Interviewer: The starting design is a nanobody against a CBS domain-containing protein from a Nitrospinota bacterium.

Target: MSDFKTLLAVGDLVTQNVVQISGNETIKAGVKKMSEQNVSSLLVVDGNGHLTGIVTERDVVYRCVAVDVDANTTSISQIMTGNPVSIAADESIFEARNTMMAKKLNHLIVVKDNKPIGVLTSQAVLGS

Nanobody: EVQLVESGGGLVQAGGSLRLSCVASGIDISNDFLAWYRQPPGNERDWVATIHLGSTKYADSVKGRFTVSRDNAKNTLYLQMNSLEPEDTATYYCWDDDNYIWGQGTLVTVSS

The two are predicted to dock like this:
Amino acid sequence: MSDFKTLLAVGDLVTQNVVQISGNETIKAGVKKMSEQNVSSLLVVDGNGHLTGIVTERDVVYRCVAVDVDANTTSISQIMTGNPVSIAADESIFEARNTMMAKKLNHLIVVKDNKPIGVLTSQAVLGS
Amino acid sequence: EVQLVESGGGLVQAGGSLRLSCVASGIDISNDFLAWYRQPPGNERDWVATIHLGSTKYADSVKGRFTVSRDNAKNTLYLQMNSLEPEDTATYYCWDDDNYIWGQGTLVTVSS
């Protein structure tokens, strides 16, 4: 029935287009990767592929451009959000929305078995 | 009921010093991307300094004179302003980029 579809899990709405970058890369390299991959955020990882943060288009505007930081020489790790809020892939869409609203987040990292599998945007959960 | 409240502004002679405080309530700012901005009379709001974890950055106009710092136990952001000049006259605002919150501002007037 239609009520059954309103209980979709977070993992069902993730695009699986996980775009990652090392925190040591420059902000310029990050912006180019966002543009080339047509994504609004990047998962920031260390040399072992472990999640260290998230960086968004908004972070580039507010933490780089607005504060006169040189994107060609400054690393992604200097503008990223460290220890970002995540949600398990098997959680409900309602829990994801509640988390985004409570913490005022436009992006939420989706994890499975403690590894990042994608990013959920507020636009994705509003389209119910 | 999240807010940032600046204090420590006032009138000071050129060459003097002031320390501004920005106290956060309703949130823990210890890991946030925090900044000071200032708005000179009749002008736009300009960036002054940022602090994020252990990293600080400064506008060229204040380098060597201003120091941004944080006291996590007091949930407070500071701006130490030394060697003040008349062009530093402005309303100073703190900004929390993680929570999208401005303070109400504190006025600093530097007289010659």

How does it sit?

Designer: Numbering each chain sequentially, the nanobody's Asp97 in CDR3 forms salt bridges with target Arg58 and Arg63, near the like-charged target Asp59. Binder Asp98 and Phe33 also meet Arg63, while binder Tyr100 lies against Arg58. Framework Trp47 touches target Val67, and CDR2 reaches target Val69 and Gln78. All structures and binding outcomes here come from prediction, not measurement.

Interviewer: What about p.His52Ile, in CDR2, where histidine grazes target Gln78 and Met80?

Designer: Predicted binding is reduced, and the model cannot place the variant reliably. The histidine's faint contacts don't explain why. The starting design remains the parent, the best so far.

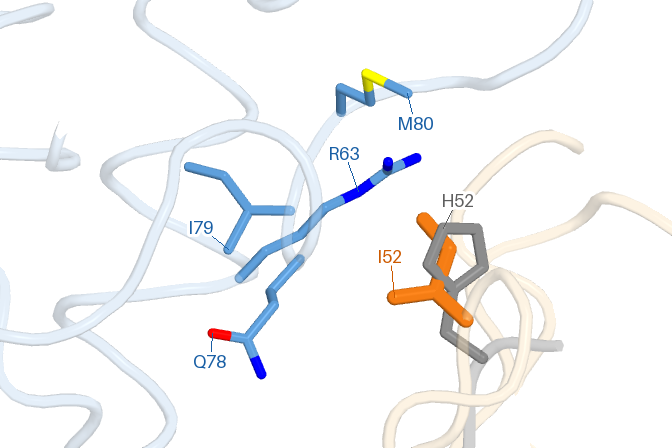
The p.His52Ile change near target Gln78 and Met80, with the old side chain gray, the new orange and target residues blue. Each close-up shows one of several predicted models, with close polar atoms joined by dashes; a bond that most other predictions lack is treated as absent in the text.

Interviewer: And p.Lys57Asn? This CDR2 lysine rests against target Val69 and hydrogen-bonds to Gln78.

Designer: It is predicted to strengthen binding greatly, and becomes the parent. Asparagine hydrogen-bonds to the backbone of target Val67, and binder Thr50 now touches that valine. The shorter side chain probably lets the surfaces settle closer.

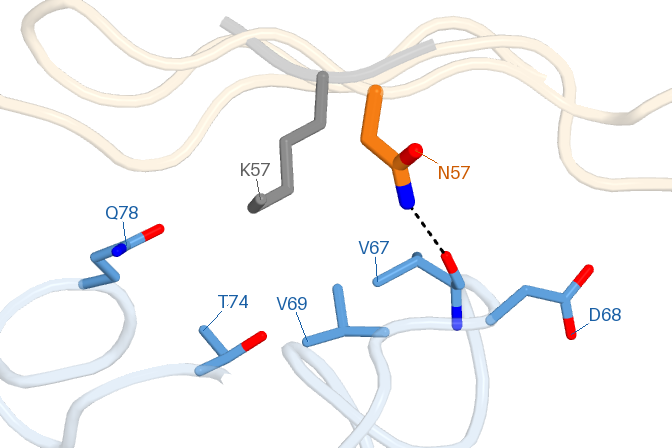
The p.Lys57Asn change beside target Val67, Val69 and Gln78.

Interviewer: Take p.Tyr100Phe, whose ring lies along target Arg58.

Designer: That is predicted to be harmless but brings no gain, so the parent stays. Phenylalanine keeps the contact, suggesting the hydroxyl is dispensable. Elsewhere, binder Ser55 hydrogen-bonds to target Gln78.

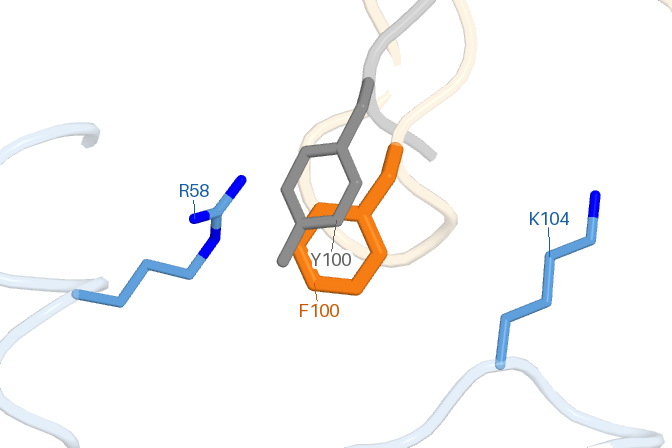
The p.Tyr100Phe change with target Arg58 and Lys104.

Interviewer: What of p.Ser55Phe/p.Tyr100Phe? The CDR2 serine only brushes target Gln78, and the tyrosine meets Arg58.

Designer: Predicted binding is improved, and both changes carry forward. Phe55 leans on target Gln78, and Phe100 on Arg58 and Lys104. Binder His52 loses a hydrogen bond to Gln78's backbone but contacts Ile79. Since p.Tyr100Phe alone is neutral, the added surface at 55 probably supplies the gain.

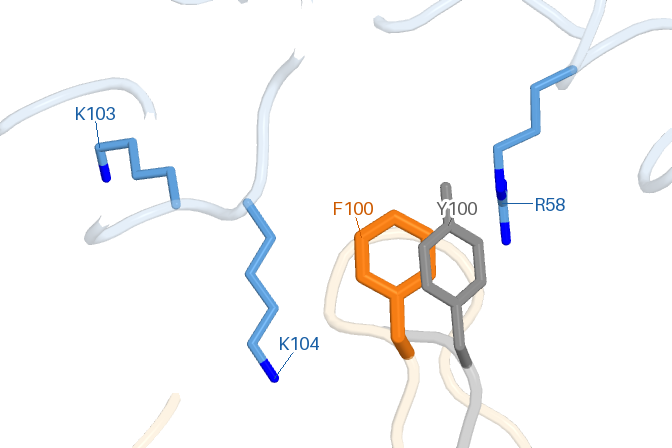
The p.Tyr100Phe change with target Arg58, Lys103 and Lys104.

Interviewer: Consider p.Asn31Asp/p.Asp98Asn. Asn31 in CDR1 skims target Asn83, and Asp98 forms a salt bridge with Arg63.

Designer: Predicted binding is essentially unchanged, so the parent stands. Asp31 finds no lasting partner and Phe100 leaves target Lys104. Asn98 hydrogen-bonds to Arg63, which may substitute adequately for the salt bridge.

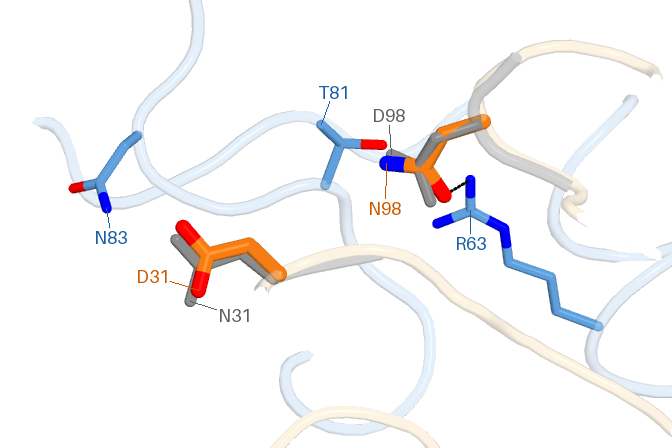
The p.Asn31Asp/p.Asp98Asn changes near target Arg63 and Asn83.

Interviewer: How about p.Phe33Leu/p.Phe55Ile/p.Phe100Ser? These rings touch target Arg63, Gln78, and Arg58 with Lys104, respectively.

Designer: This is a far poorer predicted binder, with no dependable placement. Losing three broad faces against long target side chains may be the cause, though their shares cannot be separated.

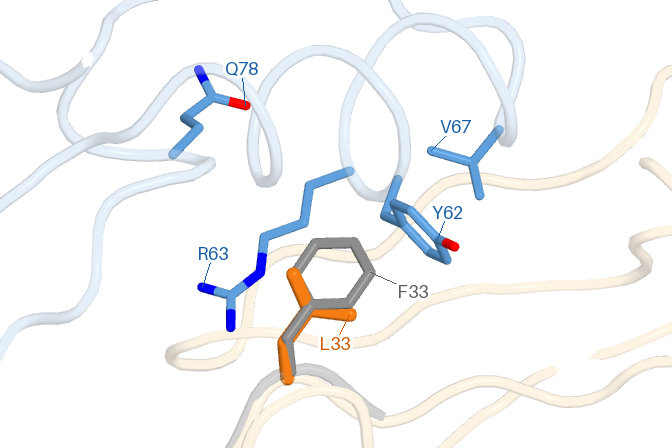
The p.Phe33Leu change near target Tyr62 and Arg63, with the variant overlaid on the parent's pose.

Interviewer: And p.Asn57Gln/p.Asp97Arg/p.Phe100Gln? Asn57 bonds to target Val67's backbone, Asp97 pairs with both arginines, and Phe100 meets Arg58 and Lys104.

Designer: The trio is predicted to be very harmful, and its position is uncertain. Arg97 would bring positive charge toward two target arginines, so repulsion is plausible, but the other changes may contribute.

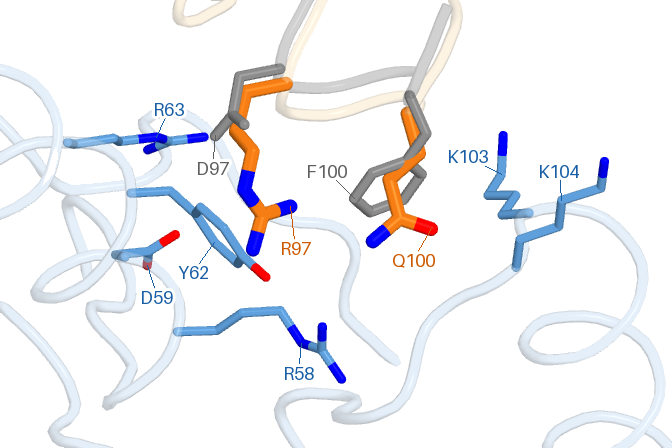
The p.Asp97Arg/p.Phe100Gln changes near target Arg58, Asp59 and Arg63.

Interviewer: What happens with p.Asp97Asn/p.Asp98Glu? Both aspartates pair with target Arg63, and Asp97 also with Arg58.

Designer: They are predicted to destabilize the complex severely. Glu98 keeps its salt bridge, but Asn97 merely grazes target Tyr62 and Arg63, and Phe100 leaves Lys104. New CDR2 contacts with Arg63, Ser77 and Met80 don't compensate. The lost charge at 97 is the likelier cause.

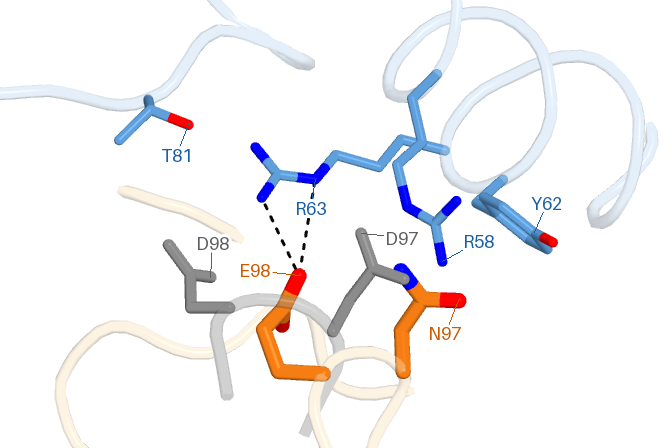
The p.Asp97Asn/p.Asp98Glu changes with target Arg58, Tyr62 and Arg63.

Interviewer: Then p.His52Phe/p.Asp98Asn? His52 touches target Ile79 and hydrogen-bonds to Met80's backbone, while Asp98 pairs with Arg63.

Designer: Predicted binding is reduced. Phe52 rests against target Gln78, and Asn98 hydrogen-bonds to Arg63. Asn98 is tolerated in an earlier trial on this parent, so suspicion falls on phenylalanine's inability to donate a hydrogen bond.

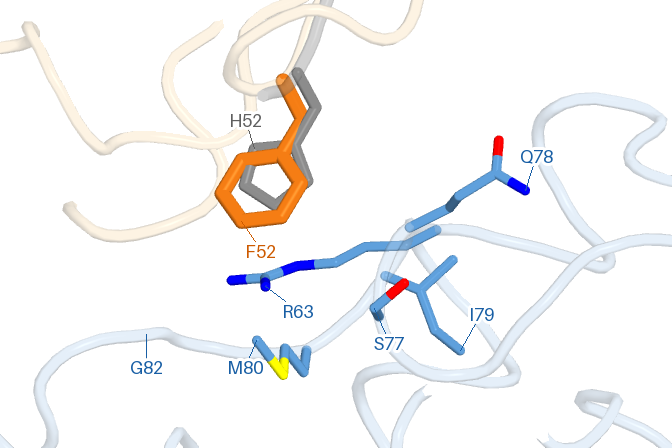
The p.His52Phe change near target Gln78, Ile79 and Met80.

Interviewer: What about p.His52Arg/p.Gly54Thr/p.Phe100Tyr? His52 meets target Ile79 and Met80, Gly54 has no regular partner, and Phe100 meets Arg58 and Lys104.

Designer: The set is predicted to be helpful and becomes the parent. Arg52 lies along target Met80 and hydrogen-bonds to its backbone and Ser77's. Thr54 stays free, and Tyr100 keeps only Arg58. Binder Phe33 gains target Ile79, while Phe55 gains Val69 and Thr74. Arginine's reach and multiple donors could explain this, though no trial isolates it.

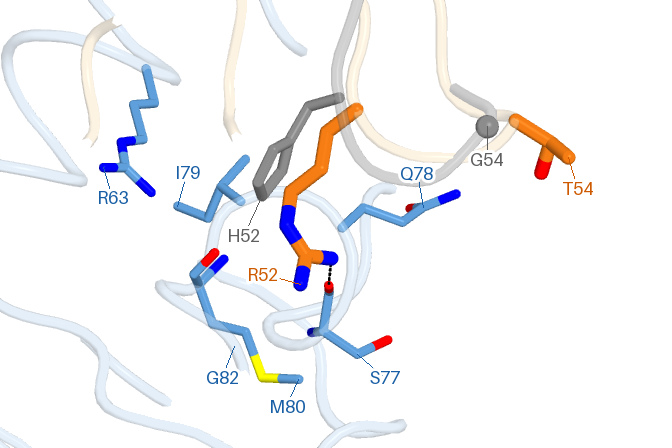
The p.His52Arg/p.Gly54Thr changes near target Ser77, Ile79 and Met80.

Interviewer: Take p.Asn31Thr/p.Asp98Lys/p.Tyr100Gln. Asn31 skims target Gly82 and Asn83, Asp98 pairs with Arg63, and Tyr100 flanks Arg58.

Designer: Predicted binding is sharply reduced. Thr31 holds nothing consistently, and Lys98 hardly reaches target Arg63 and Thr81. Gln100 still meets Arg58, and Phe33 adds Val67. Replacing a salt bridge with like charges probably hurts, perhaps alongside the lost ring.

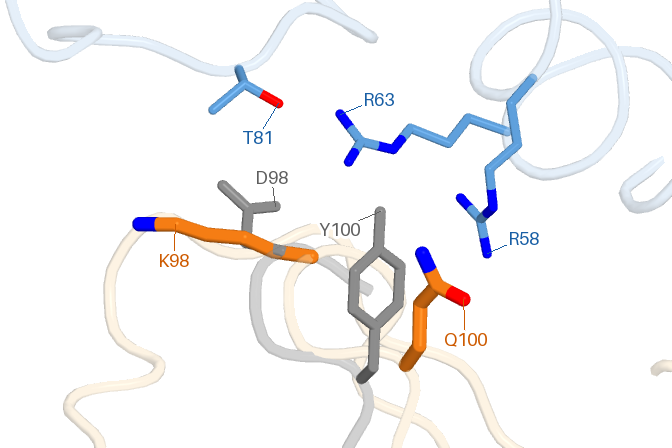
The p.Asp98Lys/p.Tyr100Gln changes with target Arg58, Arg63 and Thr81.

Interviewer: And p.Phe55Ile/p.Asn57Lys/p.Asp98Asn? Phe55 covers target Val69, Thr74 and Gln78. Asn57 touches Val69 and bonds to the Val67 and Asp68 backbone, and Asp98 pairs with Arg63.

Designer: Together they are predicted to weaken binding greatly. Ile55 retains only target Gln78, Lys57 only Val69, and Asn98 just brushes Arg63 and Thr81. Binder Phe33 loses Ile79, and Trp47 loses Asp68. The interface seems to loosen broadly, consistent with lysine's earlier disadvantage at 57.

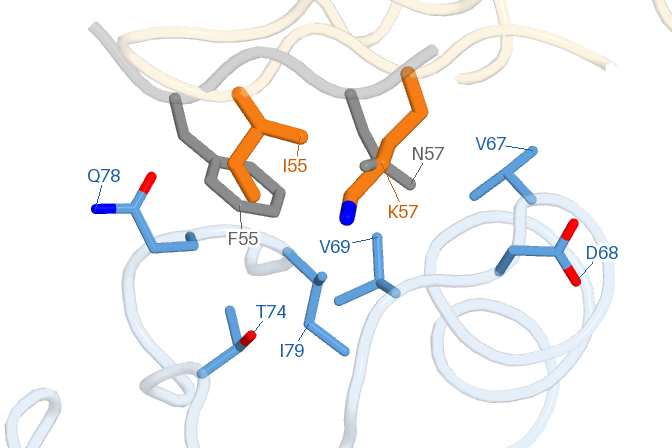
The p.Phe55Ile/p.Asn57Lys changes beside target Val67, Val69 and Gln78.

Interviewer: How does p.Phe55Tyr/p.Asn57Thr/p.Tyr100Ser fare? Phe55 and Asn57 hold those same target contacts, and Tyr100 flanks Arg58.

Designer: It is a poorer predicted binder. Tyr55 keeps only target Gln78, Thr57 touches Val69 without the backbone bonds, and Ser100 loses Arg58. Any of these losses could matter.

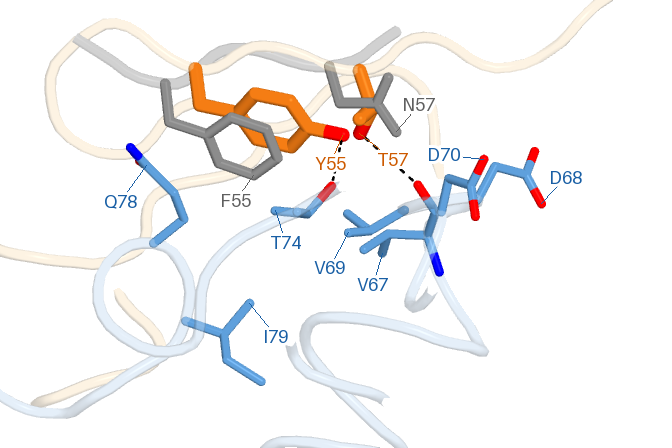
The p.Phe55Tyr/p.Asn57Thr changes beside target Val69, Thr74 and Gln78.

Interviewer: Consider p.Phe33Ile/p.Arg52Ser/p.Phe55Leu. Phe33 meets target Arg63 and Ile79, Arg52 holds Ser77 and Met80, and Phe55 spans Val69, Thr74 and Gln78.

Designer: These are predicted to be very harmful, and no trustworthy arrangement emerges. All three side chains shrink, probably sacrificing both packing and backbone hydrogen bonds.

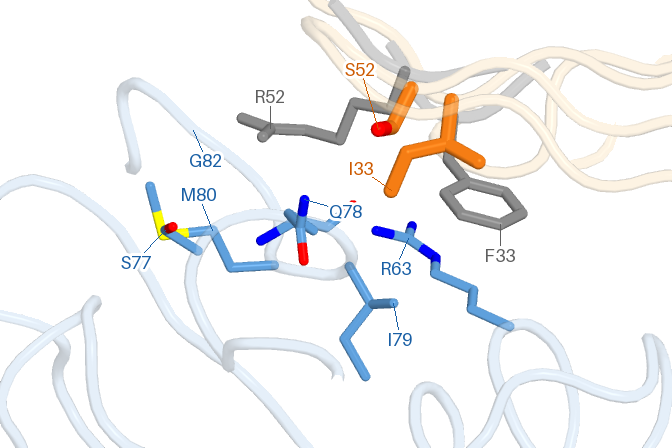
The p.Phe33Ile/p.Arg52Ser changes near target Arg63, Ile79 and Met80, overlaid on the parent's pose.

Interviewer: What of p.Phe33Gln/p.Asn57Lys/p.Tyr100Gln? The rings meet target Arg63, Ile79 and Arg58, and Asn57 holds Val67 through Val69.

Designer: The combination is predicted to destabilize the complex greatly, leaving its geometry uncertain. Flexible polar chains presumably replace the rings poorly, and Lys57 may add to the cost.

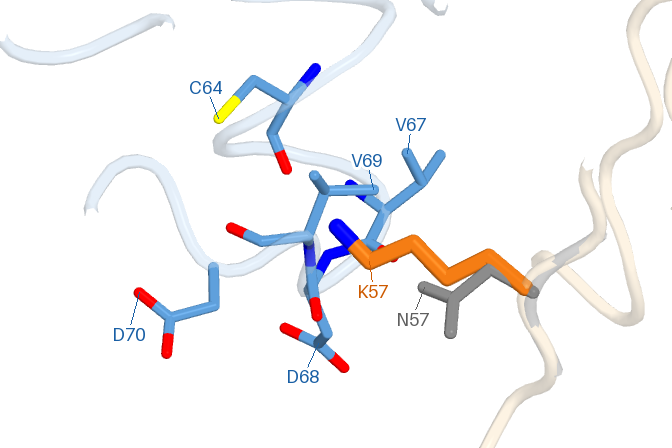
The p.Asn57Lys change near target Val67, Asp68 and Val69, overlaid on the parent's pose.

Interviewer: And p.Phe33Asp, at the CDR1 ring touching target Arg63 and Ile79?

Designer: Predicted binding is drastically reduced, without a reliable placement. Although aspartate could in principle pair with arginine, this position apparently needs a broad nonpolar face.

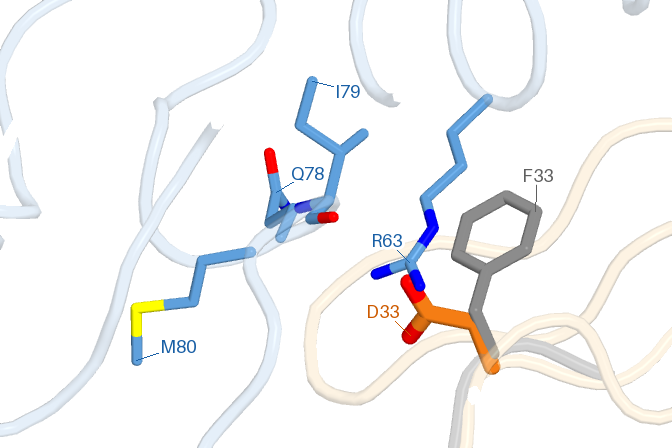
The p.Phe33Asp change near target Arg63 and Ile79, overlaid on the parent's pose.

Interviewer: Which design comes out best?

Designer: The one carrying p.His52Arg/p.Gly54Thr/p.Ser55Phe/p.Lys57Asn, with Tyr100 restored. It is a far better predicted binder than the start, with moderate confidence in its interface.

Its sequence: EVQLVESGGGLVQAGGSLRLSCVASGIDISNDFLAWYRQPPGNERDWVATIRLTFTNYADSVKGRFTVSRDNAKNTLYLQMNSLEPEDTATYYCWDDDNYIWGQGTLVTVSS

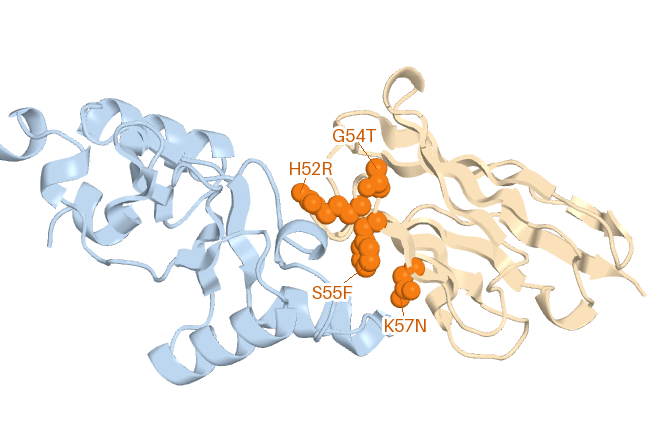
The final complex, with the target pale blue, the binder pale orange and side chains differing from the start as orange spheres.

Interviewer: What does this target want from a binder?

Designer: The predictions favor acid and aromatic rings around target Arg58 and Arg63: binder Asp97, Phe33, and tyrosine or phenylalanine at 100. Asp98 helps complete that patch, though asparagine there is tolerated in one setting.

In CDR2, they favor donors to exposed target backbone, with Arg52 reaching Ser77 and Met80, and Asn57 reaching Val67 and Asp68. Binder Phe55 covers target Val69, Thr74 and Gln78, while Trp47 and Thr50 rest against Val67.

They argue against aspartate at 33, lysine at 57 and nonpolar residues at 52. On evidence from combined changes only, they also disfavor neutralizing Asp97, placing positive charge at 97 or 98, and trading the rings for smaller side chains.